The target is a DUF967 domain protein from Dikarya, and the binder is a 71-residue minibinder.

Target sequence: MSVAPTDLAAIEVQEISLPHFTTTTAWELGTRLRERLLPRAGLISISLANSHPLTNVVFQCVTAPGITPDHETWVARKRATVLRFGHSTWYMRNKFPGMEPGEQDRAFAEKYMMGEEERHRYAIHGGGFPIKVKGVDAIVGVIVVSGLAQTEDHQIIADTLAEYVKELEARK

Starting binder, the first baseline: STEPYRGMTLAEIEAAALELKRRAKGHKNRDEIDRILDDMIYSAGQTGEDDTEDMAAHKRHLARALALLEQ

Backbone model:
């Protein structure tokens, strides 16, 4: 697994656009993520970019024992960040360089004028990615991984997307 | 120094943070100590025991808070 970059331009390159996104795409990405995660425990969630209170999940998987309901709370928080800001959660963390993670979390809440209740709805821990499609100006979905170190949660998605796009290009 | 926190689990780190907040009551640096420790506690909610970078960062927060308490 590659090392997660901290340069914003490099992170943005990892937030690649897909040629298309369907439930087949979600299955193919989700199963590849599961293969990369194993034997480690993680929660994978791929959902459509809807604003309705209920999340439209198109793939979800617990890869191994040790995942708790609290992991689902983190999935929801990472998803919310991606939907609001249009970037990976790791991108949002790295907008606040040169400070400790707790200080980055506070700086994020302060910049976007979040009170204590509101800041709990979001997370800038790595492992949340926008699903983008060429020719579509809005994100169409969100990929979340939770369960690893936050840099690994981020990088496993980045590596899977890069490999998957290369596979799709090779099919042409 | 992070040496006092070497080998601690996440639960022990969180407990150490709460104890430092208790010790800081009435201290001249209480507000800054509270802010540092609250930031650590907020960030710690998804830290796995094997996330060495995050665990090290939490211990640095504890070390900074302890240093202020000892002033």
């Amino acid at each position: 697994m590659s090392v997660a970059p901290t340069d914003l331009a490099a992170i943005e390159v990892q937030e690649i656009s897909l040629p298309h996104f369907t439930t087949t795409t979600a299955w193919e990405l989700g199963t590849r993520l599961r293969e990369r995660l194993l034997p480690r425990a993680g929660l994978i969630s791929i959902s459509l970019a809807n604003s309705h209170p209920l999340t439209n999940v198109v793939f979800q998987c617990v890869t191994a024992p040790g995942i708790t309901p609290d992991h689902e709370t983190w999935v929801a928080r990472k998803r919310a960040t991606v939907l609001r800001f249009g970037h990976s959660t790791w991108y949002m963390r790295n907008k606040f360089p040169g400070m400790e993670p707790g200080e980055q979390d506070r700086a994020f809440a302060e910049k976007y004028m979040m009170g204590e209740e509101e800041r709990h709805r979001y997370a800038i821990h790595g492992g949340g990615f926008p699903i983008k499609v060429k020719g579509v100006d809005a994100i169409v979905g969100v990929i979340v991984v939770s369960g690893l170190a936050q840099t690994e949660d981020h990088q496993i998605i980045a590596d899977t997307l890069a490999e998957y796009v290369k596979e799709l290009e090779a099919r042409k | 120094s992070t040496e006092p926190y070497r080998g601690m689990t996440l639960a022990e780190i969180e407990a150490a943070a709460l104890e430092l907040k208790r010790r800081a009551k009435g201290h001249k640096n209480r507000d800054e100590i509270d802010r540092i420790l609250d930031d650590m506690i907020y960030s710690a909610g998804q830290t796995g025991e094997d996330d060495t970078e995050d665990m090290a960062a939490h211990k640095r927060h504890l070390a900074r808070a302890l240093a202020l308490l000892e002033q």

Every structure here is computed, and so is every verdict on binding; nothing has been measured.

Suppose D54→M were present in the binder. Would it be predicted to become a poorer binder of the target? No, a better one. D54, on the binder's third helix, hydrogen-bonds to the target's Q150. M54 gives that up and rests against the target's P101 instead. A likely reason is that a greasy side chain suits proline better than a charged one does. One blemish appears: the binder's D50 now sits near the target's E152, like charge facing like. M54 joins the baseline.

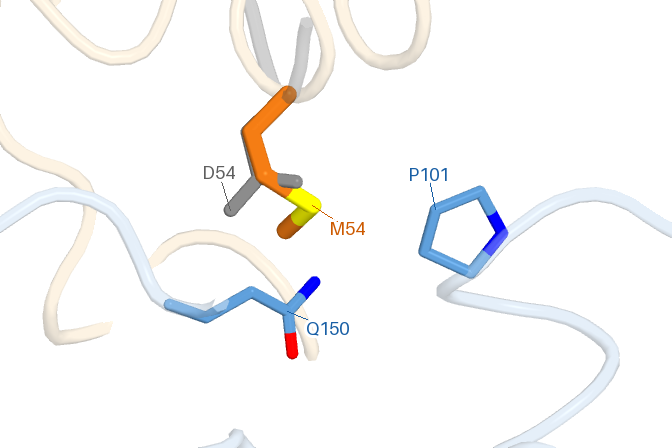
D54→M in close-up, with the old side chain gray, the new one orange and the target's P101 and Q150 blue. Throughout, dashed lines are the polar contacts of just the one model drawn; the text goes by what most predictions agree on, which may be fewer bonds.

Identify the impact of S43→V, A57→Y and H61→A, made together, on the predicted binding strength of this binder. Binding strength is predicted to increase. On helix 2, S43 offers a backbone hydrogen bond to the target's H125; V43 trades it for contact with G102 and D105. On helix 3, A57 touches only P101, while Y57 reaches E100, P101 and G102 and hydrogen-bonds to the backbone of G102. H61 loses its contact with E100 on becoming alanine, and the D50–E152 clash of charges disappears. The larger, aromatic Y57 may well help, but the trio can't be untangled here. All three mutations enter the baseline.

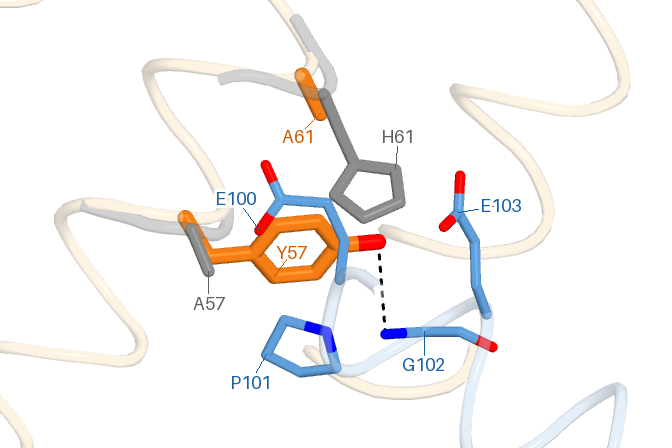
A57→Y and H61→A in close-up, with the target's E100, P101, G102 and E103.

Before I put D39→T, D50→E and D51→E on the order sheet, tell me: are they predicted to hurt binding to the target? Yes, binding is predicted to suffer badly. In the baseline, D39 on helix 2 forms a salt bridge with the target's R106 and also touches G102. In the neighboring loop, D51 contacts A149 and hydrogen-bonds to the backbone of Q150, while D50 only grazes A149. With the mutations, the model can't place the binder with confidence, so no new contacts can be read. Threonine has no charge to offer R106, which may matter, but the blame can't be divided. The baseline stands.

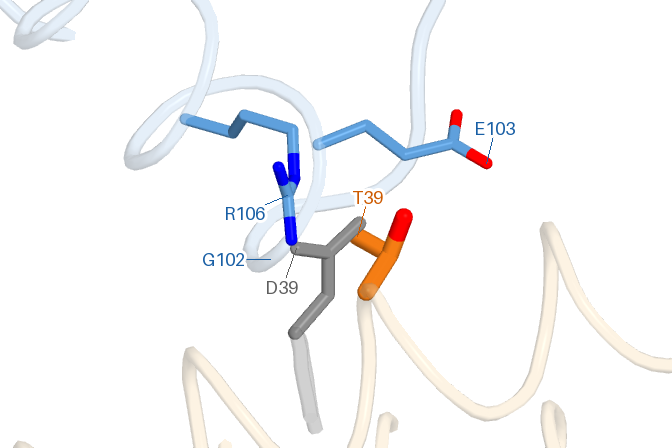
D39→T in close-up, with the target's G102, E103 and R106.

Does the Y57→R variant lose affinity for the target, as far as the model can tell? Yes, a large loss is predicted. Y57 covers the target's E100, P101 and G102 and hydrogen-bonds to G102's backbone. With R57, the predicted docking is no longer reliable. Arginine could in principle attract E100, yet it lacks tyrosine's aromatic ring, and that is probably the costlier change. Y57 stays in the baseline.

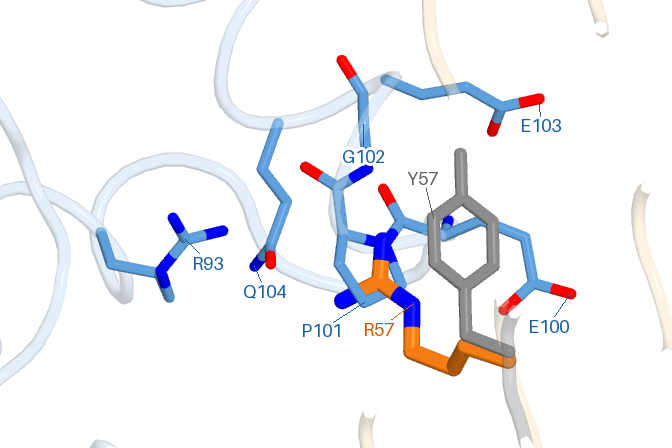
Y57→R laid onto the earlier design's pose, with the target's R93, E100, P101, G102, E103 and Q104.

Can D39→M plus D51→E be regarded as beneficial for the predicted engagement of the target? No, the pair is predicted to be strongly detrimental. D39 pairs with the target's R106, and D51 holds the backbone of Q150; after the change, neither position has a trustworthy placement. Methionine can't supply the negative charge that R106 meets in the baseline, a plausible cause, though D51→E may contribute. Neither mutation is kept.

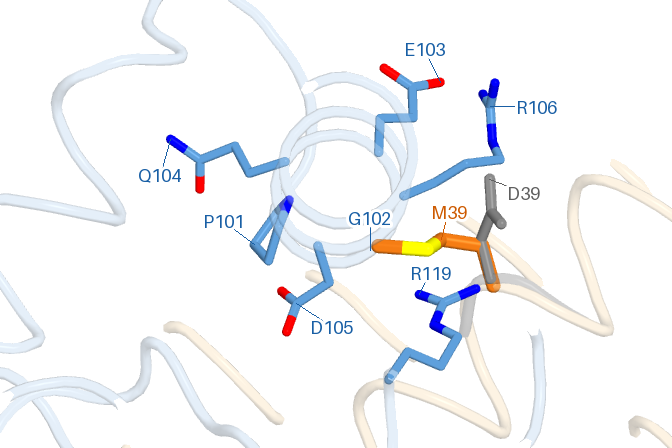
D39→M laid onto the earlier design's pose, with the target's P101, G102, E103, Q104, D105, R106 and R119.

Quick sanity check on V43→K: predicted gain, loss, or wash? Loss, and a large one. V43 is a small side chain lying against the target's G102 and D105. Lysine's charge might be expected to please D105, but the model finds no dependable pose for this candidate. Perhaps the long side chain is simply too big for the spot. The baseline keeps V43.

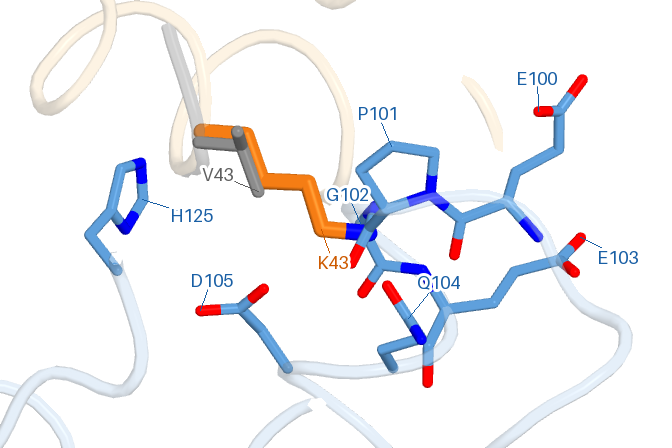
V43→K laid onto the earlier design's pose, with the target's E100, P101, G102, E103, Q104, D105 and H125.

Suppose D39→Y, T47→V and Y57→N were all present. Would this be predicted to be a poorer binder of the target? Yes, a far poorer one. Two well-connected residues go at once: D39, with its salt bridge to the target's R106, and Y57, with its contacts along E100, P101 and G102. T47, in a loop, merely brushes H125. The modelled complex loses its definition, so the new side chains' contacts are unknown. Losing both the charge and the large aromatic ring is a reasonable suspicion, not a proven cause. All three are dropped.

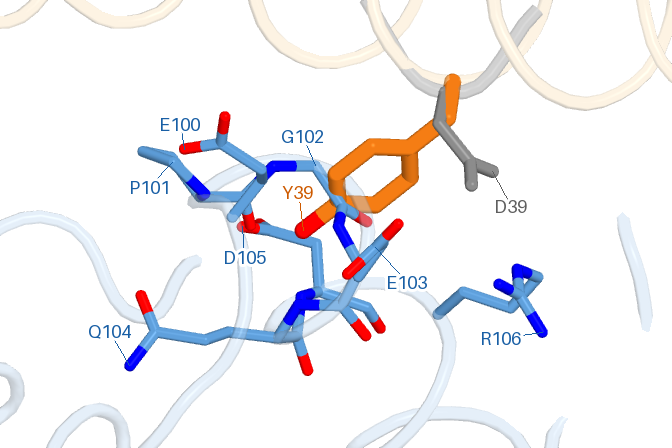
D39→Y laid onto the earlier design's pose, with the target's E100, P101, G102, E103, Q104, D105 and R106.

Identify the impact of Y42→N on the predicted binding strength of this binder. Binding strength is predicted to be essentially unaffected. That is surprising, because Y42 on helix 2 is busy: it hydrogen-bonds to the target's R77 and to the backbone of R119, and lies against D105, R119 and H120. N42 makes only glancing contact with W74, R119 and H120. The contacts don't explain why so little changes. With no gain to bank, Y42 remains.

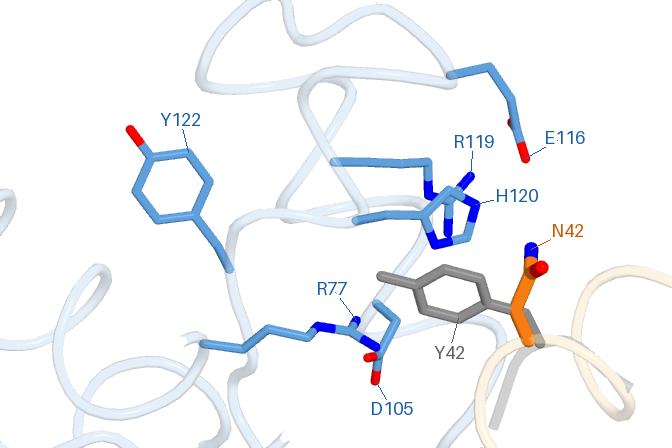
Y42→N in close-up, with the target's R77, D105, E116, R119, H120 and Y122.

Before I put D39→G on the order sheet, tell me: is it predicted to hurt binding to the target? Yes, binding is predicted to suffer, though the pose survives. Glycine has no side chain to pair with the target's R106, and only light contact with G102 and R106 remains. The binder's R35 gains a backbone hydrogen bond to R106, while Y57 loses its contact with G102. The missing negative charge is the likeliest reason. D39 stays.

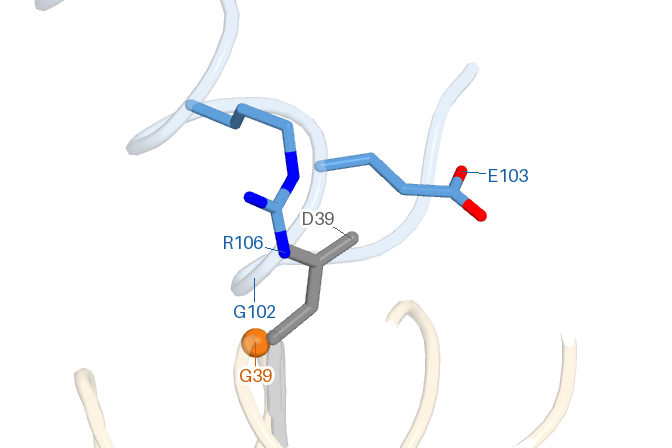
D39→G in close-up, with the target's G102, E103 and R106.

Does the D39→Y variant lose affinity for the target in the model? Yes, a large loss is predicted. Here the mutation stands alone, and it is enough to leave the complex without a reliable pose. Tyrosine brings bulk but no negative charge for the target's R106, so size can't stand in for the salt bridge, it seems. The baseline is unchanged.

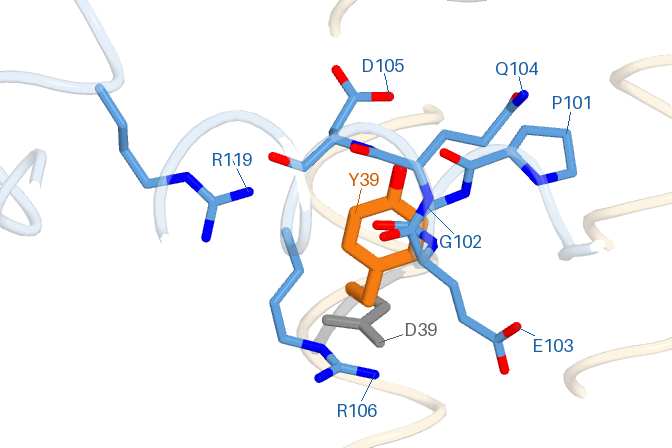
D39→Y laid onto the earlier design's pose, with the target's P101, G102, E103, Q104, D105, R106 and R119.

Can D51→F together with Y57→H be regarded as beneficial for the predicted engagement of the target? No, the pair is predicted to be severely detrimental. D51 touches the target's A149 and hydrogen-bonds to the backbone of Q150; Y57 spans E100, P101 and G102. Neither replacement can be located confidently. Phenylalanine can't hydrogen-bond through its side chain, and histidine's ring is smaller than tyrosine's; either could matter. Both are left out.

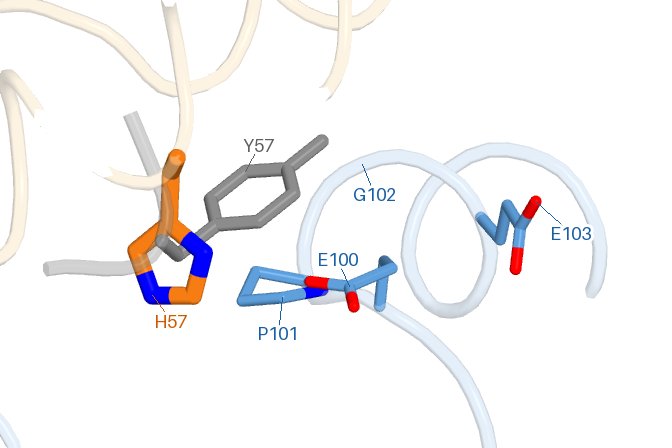
Y57→H in close-up, with the target's E100, P101, G102 and E103.

Quick sanity check on V43→S: predicted gain, loss, or wash? Gain. This restores the starting binder's residue. V43's contact with the target's G102 and D105 gives way to a backbone hydrogen bond from S43 to H125, while the binder's Q46 loses its own hydrogen bond to H125. A small, polar residue seems to suit this spot. It also suggests that valine was not what made the earlier trio succeed. S43 enters the baseline.

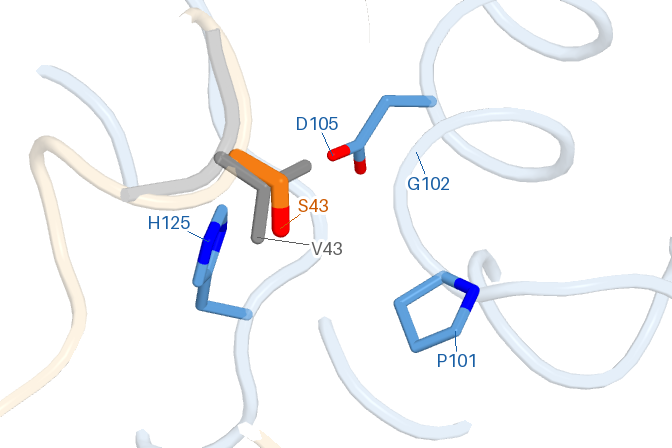
V43→S in close-up, with the target's P101, G102, D105 and H125.

Suppose K28→P were present. Would this be predicted to become a poorer binder of the target? No, about as good as before. K28 lies in a loop with no lasting contact to the target, and P28 has none either, which fits the flat result. K28 is retained.

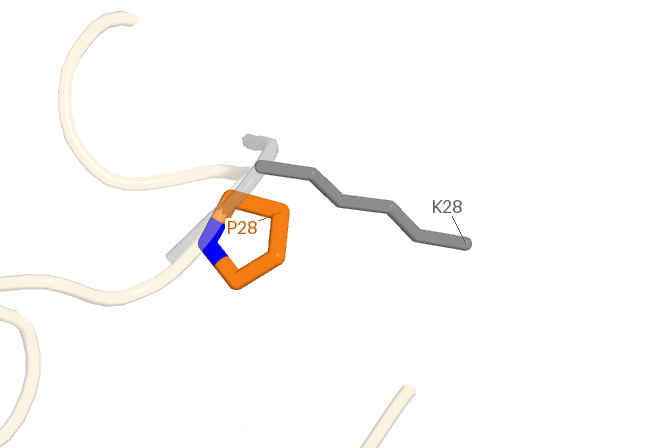
K28→P in close-up, with no target residue near enough to be drawn.

Identify the impact of T47→S with H58→M on the predicted binding strength of this binder. Binding strength is predicted to increase. Yet neither position, 47 in a loop or 58 on helix 3, has a steady contact with the target before or after, and the binder's M54 even loses its touch on P101. The contacts leave this gain unexplained, and the two can't be separated. Both join the baseline.

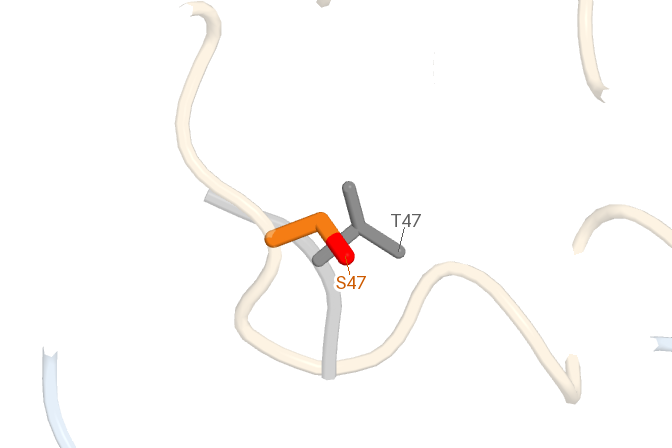
T47→S in close-up, with no target residue near enough to be drawn.

Before I put K28→P and K59→R on the order sheet, tell me: are they predicted to hurt binding to the target? No, they're predicted to be essentially neutral. Neither residue meets the target in either version, and K59→R, on helix 3, keeps the positive charge. Neither mutation is adopted.

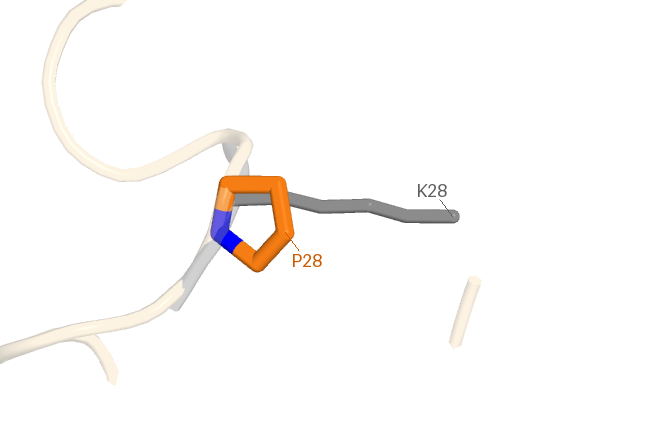
K28→P in close-up, with no target residue near enough to be drawn.

So which candidate comes out on top? The one carrying D54→M, A57→Y, H61→A, T47→S and H58→M, with S43 back in place. It is predicted to bind far better than the starting binder.

Best design: STEPYRGMTLAEIEAAALELKRRAKGHKNRDEIDRILDDMIYSAGQSGEDDTEMMAYMKRALARALALLEQ

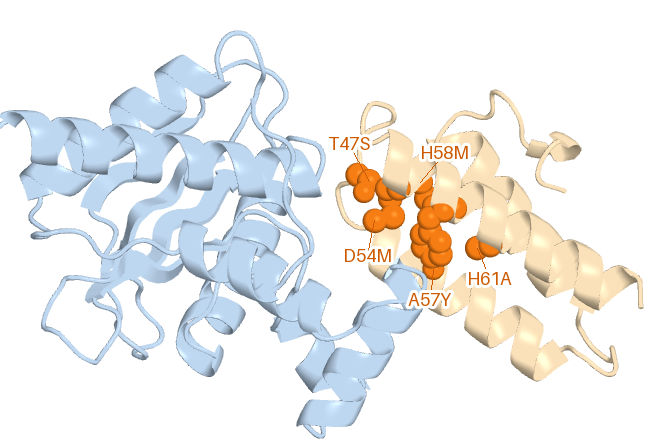
The whole final complex, with the target pale blue, the binder pale orange and the side chains that differ from the start shown as orange spheres.

What, then, does this target want from a binder? The predictions favor a negative charge at position 39, facing the target's R106: glycine and tyrosine each fail alone, and threonine and methionine fail in company. They favor tyrosine at 57, against E100, P101 and G102; arginine fails alone, asparagine and histidine only alongside other mutations. Position 43 wants something small, with serine ahead of valine and lysine to be avoided. At 54, methionine beats aspartate, though its contact with P101 doesn't last. Keeping D51 looks prudent, but its replacements were never tried alone. Y42 tolerates asparagine despite its many contacts. R60 and R64, untested, form salt bridges with the target's E100 and E103, so positive side chains look sensible there. Away from the interface, expect mostly neutral changes, with the occasional gain that contacts can't explain.